# Shaping a minibinder for the DDX5 ATP-binding domain

Target, the helicase ATP-binding domain of human DDX5: WPVALSGLDMVGVAQTGSGKTLSYLLPAIVHINHQPFLERGDGPICLVLAPTRELAQQVQQVAAEYCRACRLKSTCIYGGAPKGPQIRDLERGVEICIATPGRLIDFLECGKTNLRRTTYLVLDEADRMLDMGFEPQIRKIVDQIRPDRQTLMWSATWPKEVRQLAEDFLKDYIHI

Starting binder, 64 residues: SHHLPDLNEAIEALTKVVLEIFGRGGKFIDEDERILEKIYENTQPRYKDQIKEMIDLIIKRFKQ

Modelled complex:
């Protein structure tokens, strides 16, 4: 039985390009389909944090295809691009938001989105996010998410800093 | 009384296939395609188009 479908928290250690993205996006869709429909003003049910604009865009490209098949909406939030289109997507309502930490914090602080409906959180390439110095931003984001969420963490390596992050954010998690 | 999978049950079955492919390092094998075809065949008629689209995306991503 795949752990990601169980609703339990999990940590996966996996190389880039191993099909990791679908392994967390398909269970996210199943999770979302068990939740009440979004209402006006709701934020995303699924949040994916990624270290770079490029990874966030790659994840969004996959998510958009599967969300379209399932009549769901996704968007990608990242720095180095105009805010307007990203804000419009968030105002229309999306079930899945893929984001880099800095731009997401900006939008949370300005009230352009919220994490009150977020019950499925993915930290993708956690070791890379820590290497890039994003730990404070990740903690600020996660503090705004209900603690009774499902949290998935993916990392290529498992150093002590990544292990500590997992211990802080995940509950009784399954290590894959 | 035979139960045909609804949309979510079919997506769960697709997810299991993807996780097996992932567990093999992304290697797509003939049995994966056979299982995907069976999922399509067994899905309630009203969801078959959506499931077919997802299956085609999975095959495109993993089959070399």
């Amino acid at each position: 039985w795949p752990v990601a479908l169980s609703g339990l928290d999990m940590v996966g250690v996996a190389q880039t390009g191993s099909g990791k993205t679908l392994s967390y996006l398909l269970p996210a869709i199943v999770h979302i389909n068990h939740q009440p429909f979004l209402e006006r003003g709701d934020g995303p049910i699924c949040l994916v944090l990624a270290p770079t604009r490029e990874l966030a865009q790659q994840v969004q490209q996959v998510a958009a295809e599967y969300c379209r098949a399932c009549r769901l909406k996704s968007t990608c939030i990242y720095g180095g691009a105009p805010k307007g289109p990203q804000i419009r997507d968030l105002e229309r309502g999306v079930e899945i938001c893929i984001a880099t930490p800095g731009r997401l914090i900006d939008f949370l602080e300005c009230g352009k989105t919220n994490l009150r409906r977020t019950t499925y959180l993915v930290l993708d390439e956690a070791d890379r996010m820590l290497d890039m110095g994003f730990e404070p931003q990740i903690r600020k984001i996660v503090d705004q998410i209900r603690p009774d969420r499902q949290t998935l963490m993916w990392s290529a390596t498992w150093p002590k800093e990544v292990r500590q992050l997992a211990e802080d954010f995940l509950k009784d998690y399954i290590h894959i | 009384s035979h139960h045909l999978p609804d949309l979510n049950e079919a997506i769960e079955a697709l997810t299991k296939v993807v996780l097996e492919i992932f567990g093999r390092g992304g290697k797509f094998i003939d049995e994966d395609e056979r299982i995907l075809e069976k999922i399509y065949e067994n899905t309630q008629p009203r969801y078959k188009d959506q499931i077919k689209e997802m299956i085609d995306l999975i095959i495109k991503r993993f089959k070399q």

The binder's helix 1 runs from target N33 and H34, across a largely nonpolar patch (P2, L5, L26, P27, V30), to G19 and K20. Its helix 3 lies against target E65, Y66, R68, A69 and C70, and ends beside target L22. All structures and outcomes here are computed predictions, untested by experiment. Mutations always refer to the binder, and the starting design is the first running best.

## The two contact helices

Problem: Binder E12 touches target L5 and V30, while F22 rests on target G19, K20 and W154. Assume E12F and F22T are introduced. Is binding predicted to drop?

Solution: Yes, it is predicted to drop, and neither mutation is kept. The binder shifts, F12 meets target W1, P2 and L5, and T22 finds no lasting partner. Losing the ring at 22 may be costly, though either mutation could be responsible.

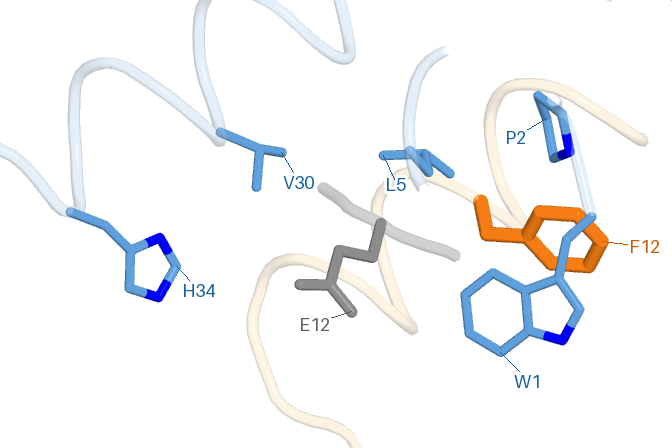
E12F near target W1, P2, L5 and V30, with the old side chain gray, the new one orange and target residues blue. Throughout, dashed lines are the polar contacts of just the one model drawn; the description keeps to bonds found in a majority of the models.

Problem: Binder L57 lies against target E65 and Y66. Is predicted binding diminished in the L57W design?

Solution: Yes, greatly diminished, so leucine stays. W57 touches the same pair, but binder I58 stops packing against target Y66, and binder F62 leaves target L22. The bulky indole probably disturbs the seating of helix 3.

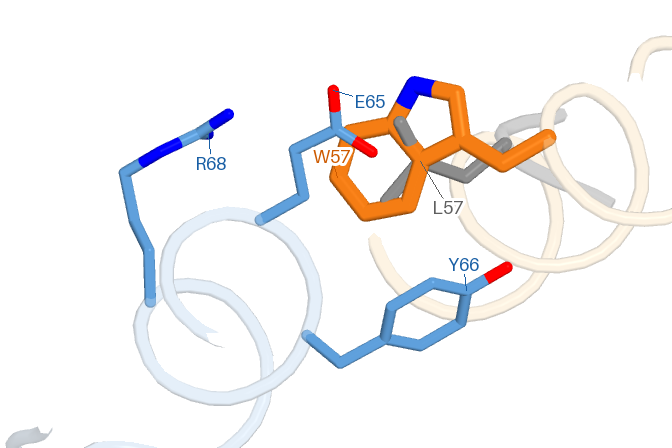
L57W beside target E65, Y66 and R68.

Problem: Binder L57 touches target E65 and Y66, and R61 touches target L22 and V62. Is predicted binding better after L57H and R61D, or not?

Solution: Not better; about unchanged, and the running best stands. H57 keeps both neighbors and hydrogen-bonds to target E65, while D61 makes a backbone hydrogen bond with target S18. These polar gains may offset packing lost at target L22 and P2.

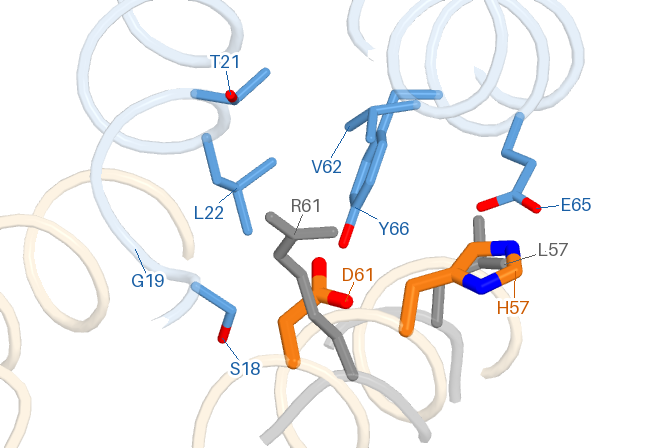
L57H and R61D with target S18, L22, V62, E65 and Y66.

Problem: Binder N8 hydrogen-bonds to target N33 and H34, T15 sits on target L5, L26 and P27, and F62 covers target G19 and L22. Judge the design with N8Q, T15L and F62Y: does predicted binding drop?

Solution: Yes, it drops sharply, and all three are discarded. The binder cannot be placed reliably, so contacts offer no explanation. Each side chain grows, making crowding one possibility.

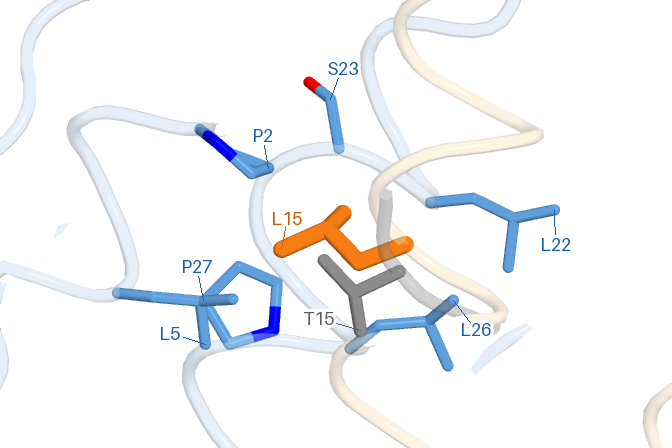
T15L among target L5, S23, L26 and P27.

Problem: Binder T15 contacts target L5, L26 and P27, F22 contacts target G19, K20 and W154, and M54 contacts target Y66 and C70. Assume T15A, F22L and M54F are introduced. Is binding predicted to drop?

Solution: Yes, it is predicted to drop steeply, and none is kept. No dependable binding arrangement emerges. Trimming helix 1 while enlarging helix 3 may spoil the fit, but the effects cannot be separated.

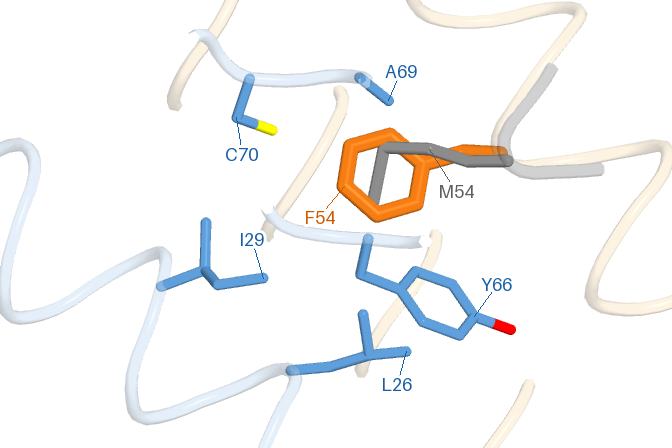
M54F near target L26, I29, Y66 and C70.

## Around target Y66 and A69

Problem: Binder Q50 hydrogen-bonds to the backbone of target A69. Is predicted binding diminished in the Q50E design?

Solution: No, it is about the same, and Q50 is retained. Glutamate cannot donate a hydrogen bond to a backbone carbonyl, but it forms a salt bridge with target R71. One polar contact seems to replace the other.

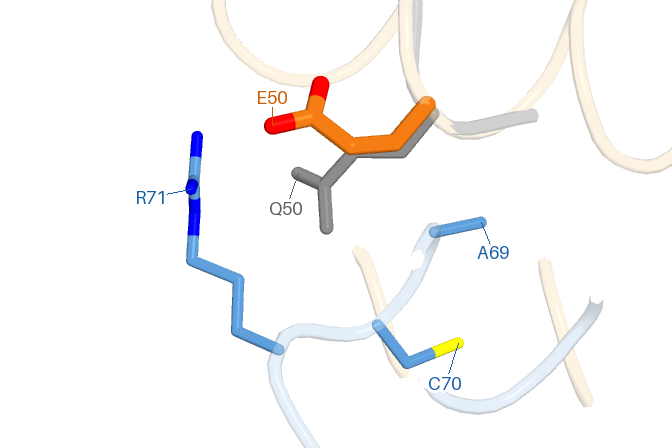
Q50E beside target A69, C70 and R71.

Problem: Binder V18 nestles against target L22 and L26, and L57 against target E65 and Y66. Is predicted binding better after V18F and L57Y, or not?

Solution: Not better. It is far worse, and both are dropped. The binder's placement becomes uncertain. As with L57W, large rings may not fit where smaller aliphatic groups do, though neither mutation is tested alone.

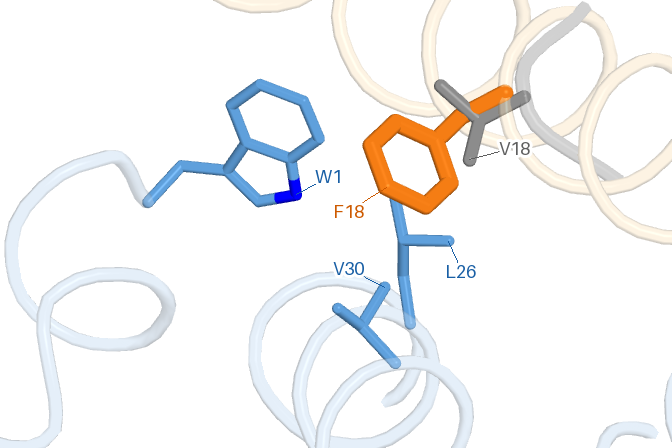
V18F near target W1, L26 and V30, with the old binder laid onto the new pose.

Problem: Binder M54 leans on target Y66 and C70. Judge the M54V design: does predicted binding drop?

Solution: No, it holds roughly steady, and the running best keeps methionine. V54 loses target C70 but still reaches Y66, which suggests that a shorter nonpolar side chain can suffice.

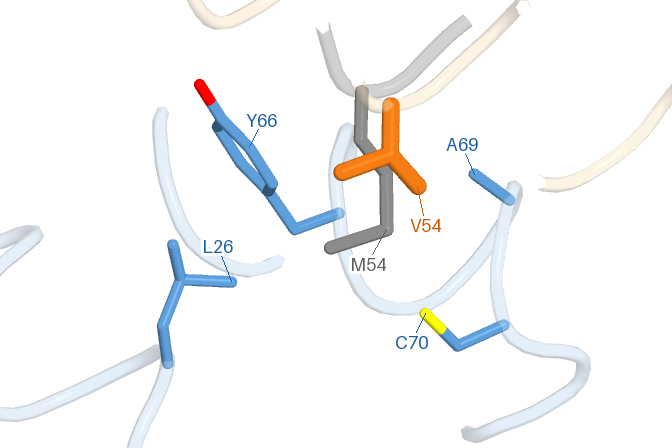
M54V with target L26, Y66, A69 and C70.

Problem: Assume the same methionine, touching target Y66 and C70, is replaced through M54A. Is binding predicted to drop?

Solution: Yes, it is predicted to drop a long way, so M54 stays. The binder has no well-defined position. Since valine is tolerated, a lone methyl group is probably too small to support packing against target Y66.

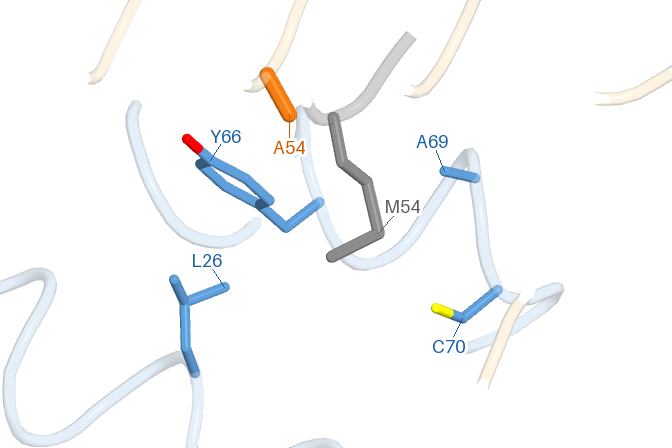
M54A with target L26, Y66, A69 and C70.

## Helix 1 over target P2 and S23

Problem: Binder L19 touches target P2 and S23. Is predicted binding diminished in the L19I design?

Solution: No; it is greatly enhanced, and this becomes the running best. I19 has the same partners, while binder I11 gains target L26. Branching nearer the backbone may adjust how the helix sits, but the contacts do not explain so large a gain.

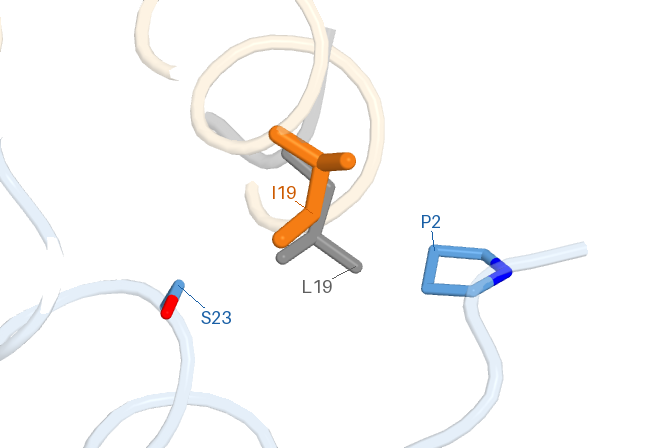
L19I beside target P2 and S23.

Problem: Binder T15 now touches target P2, L5 and P27, F22 touches target S18, G19, K20 and W154, and R61 touches target V62. Is predicted binding better after T15H, F22M and R61E, or not?

Solution: Better, yes, and all three carry forward. H15 adds target S23 and L26 to its neighbors and hydrogen-bonds to the S23 backbone. M22 lies along target G19, K20 and S23, and E61 hydrogen-bonds to target S18. Combining packing with hydrogen bonds plausibly suits this partly polar surface, though no single mutation can be credited.

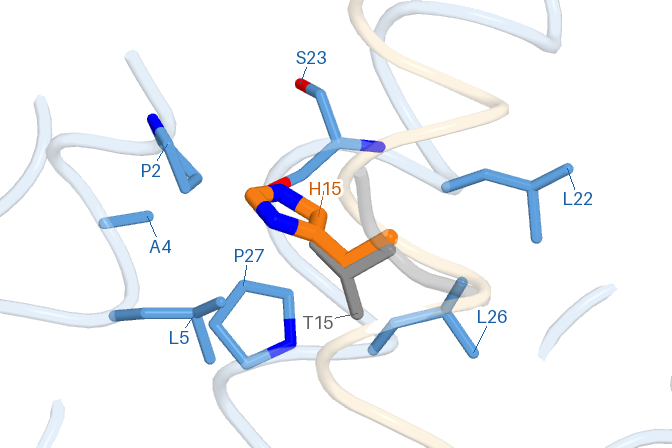
T15H among target P2, L5, S23, L26 and P27.

## The polar edges and the packing between them

Problem: Binder M22 rests on target G19, K20 and S23. Binder E53 forms a salt bridge with target R68 and touches A69, while M54 meets target Y66 and C70. Judge the design with M22T, E53V and M54E: does predicted binding drop?

Solution: Yes, it drops heavily, leaving the running best unchanged. There is no trustworthy complex to inspect. Likely costs include a charge at the nonpolar position 54, removal of the salt bridge and shorter reach at 22.

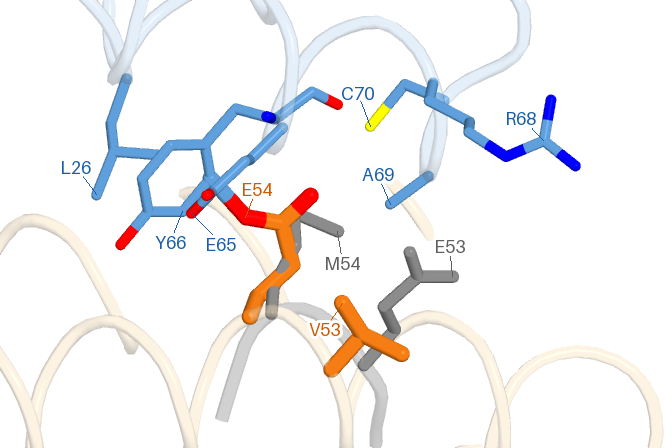
M54E and E53V near target Y66, R68, A69 and C70.

Problem: Binder N8 hydrogen-bonds to target N33 and H34, Q50 bonds to the target A69 backbone, and L57 touches target E65 and Y66. Assume N8M, Q50M and L57I are introduced. Is binding predicted to drop?

Solution: Yes, a large drop is predicted, and none is adopted. M8 touches target V30 and N33, M50 touches target A69 and C70, and I57 keeps leucine's partners. The methionines do not replace the lost hydrogen bonds, which may matter, although I57 could also contribute.

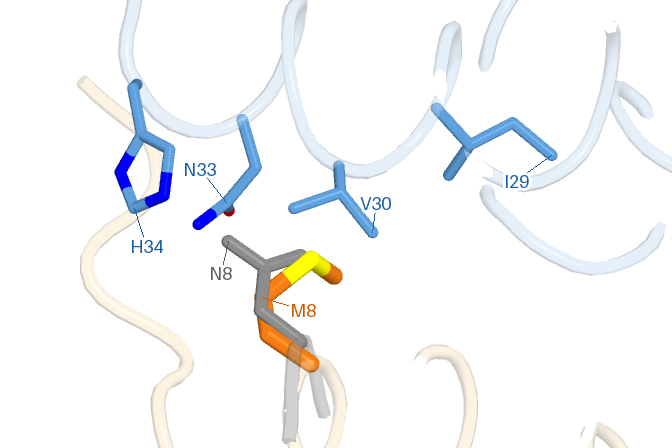
N8M beside target I29, V30, N33 and H34.

Problem: Binder I19 now touches only target S23, and G26, in a binder loop, has no consistent contact. Is predicted binding diminished in the design with I19L and G26E?

Solution: No; it is slightly enhanced, giving a new running best. The restored L19 touches target P2, and E26 hydrogen-bonds to the target G19 backbone. A carboxylate suits an exposed backbone amide, but its effect is not isolated. Isoleucine's earlier advantage may depend on its neighbors.

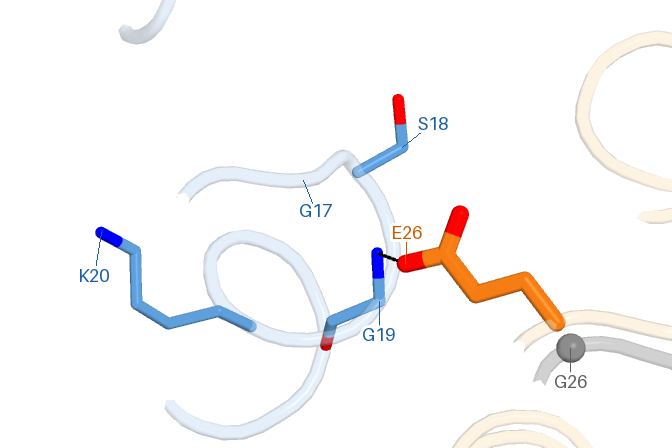
G26E beside target G17, S18, G19 and K20.

Problem: Binder N8 touches target V30 and hydrogen-bonds to N33, M54 meets target Y66 and C70, and F62 covers target S18, G19 and L22. Judge the design with N8T, M54L and F62T: does predicted binding drop?

Solution: Yes, it drops markedly, and the running best stands. L54 adds target A69, but T8 retains only target V30, and T62 merely grazes target L22. Binder E26 and E61 also lose their hydrogen bonds, so the F62 ring may help hold that region in place.

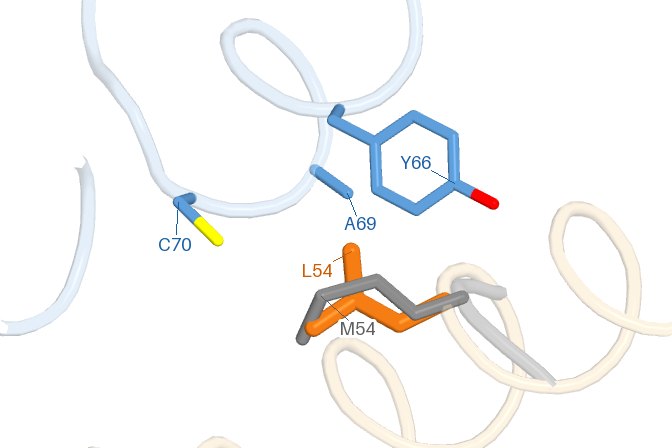
M54L with target Y66, A69 and C70.

Problem: Binder E12 touches target L5 and V30, E26 bonds to the target G19 backbone, and M54 touches target Y66 and C70. Assume E12V, E26N and M54Y are introduced. Is binding predicted to drop?

Solution: Yes, it is predicted to drop, and none carries forward. V12 keeps the same partners, and N26 bonds to target S18 instead. Y54 adds target L26, I29 and A69 and bonds to the Y66 backbone, but binder I58 loses its hold on Y66. The tyrosine may gain contacts at a neighbor's expense, or the lost negative charges may matter.

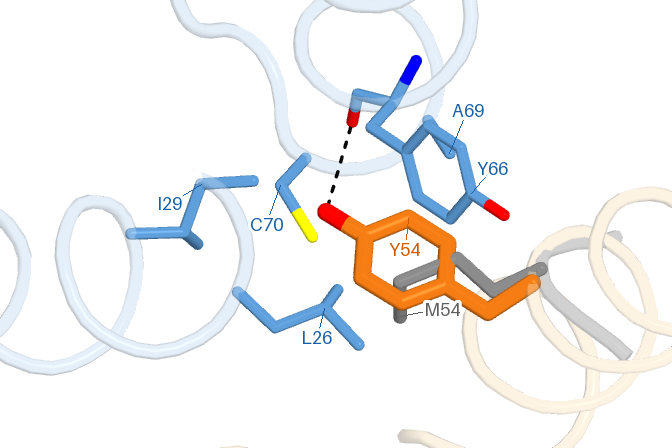
M54Y among target L26, I29, Y66, A69 and C70.

## The whole interface

The best design overall carries T15H, F22M, G26E and R61E, with position 19 back at leucine. It is predicted, with a confidently modelled interface, to bind far better than the start.

Final binder: SHHLPDLNEAIEALHKVVLEIMGRGEKFIDEDERILEKIYENTQPRYKDQIKEMIDLIIKEFKQ

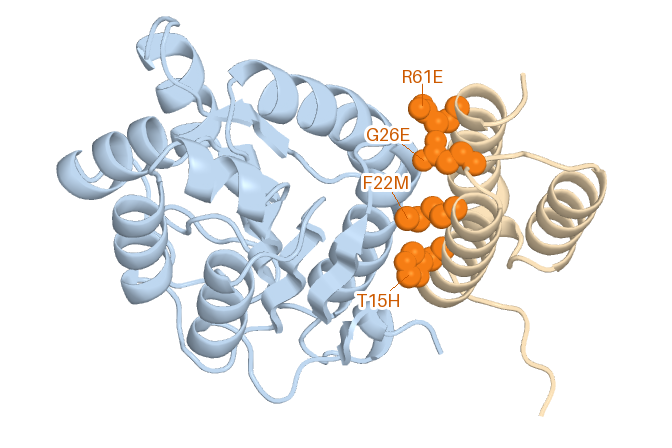
The final complex, with the target pale blue, the binder pale orange and side chains that differ from the start as orange spheres.

On binder helix 1, the predictions favor aliphatic side chains at 11, 18 and 19 against the target's nonpolar patch, with histidine at 15 and methionine at 22. Near target S18 and G19, they favor glutamates at binder 26 and 61 as hydrogen-bond acceptors, beside the ring of F62. Support for the four retained mutations comes only from combinations.

On helix 3, they favor medium-sized nonpolar side chains against target Y66: methionine or valine at 54, and leucine at 57. At the edges, they favor polar partners, with asparagine at binder 8 and glutamine or glutamate at 50.

The clearest things to avoid are alanine at 54 and tryptophan at 57. Combined mutations also argue, less directly, against rings at 18 or 54, a negative charge at 54, and threonine at 22 or 62.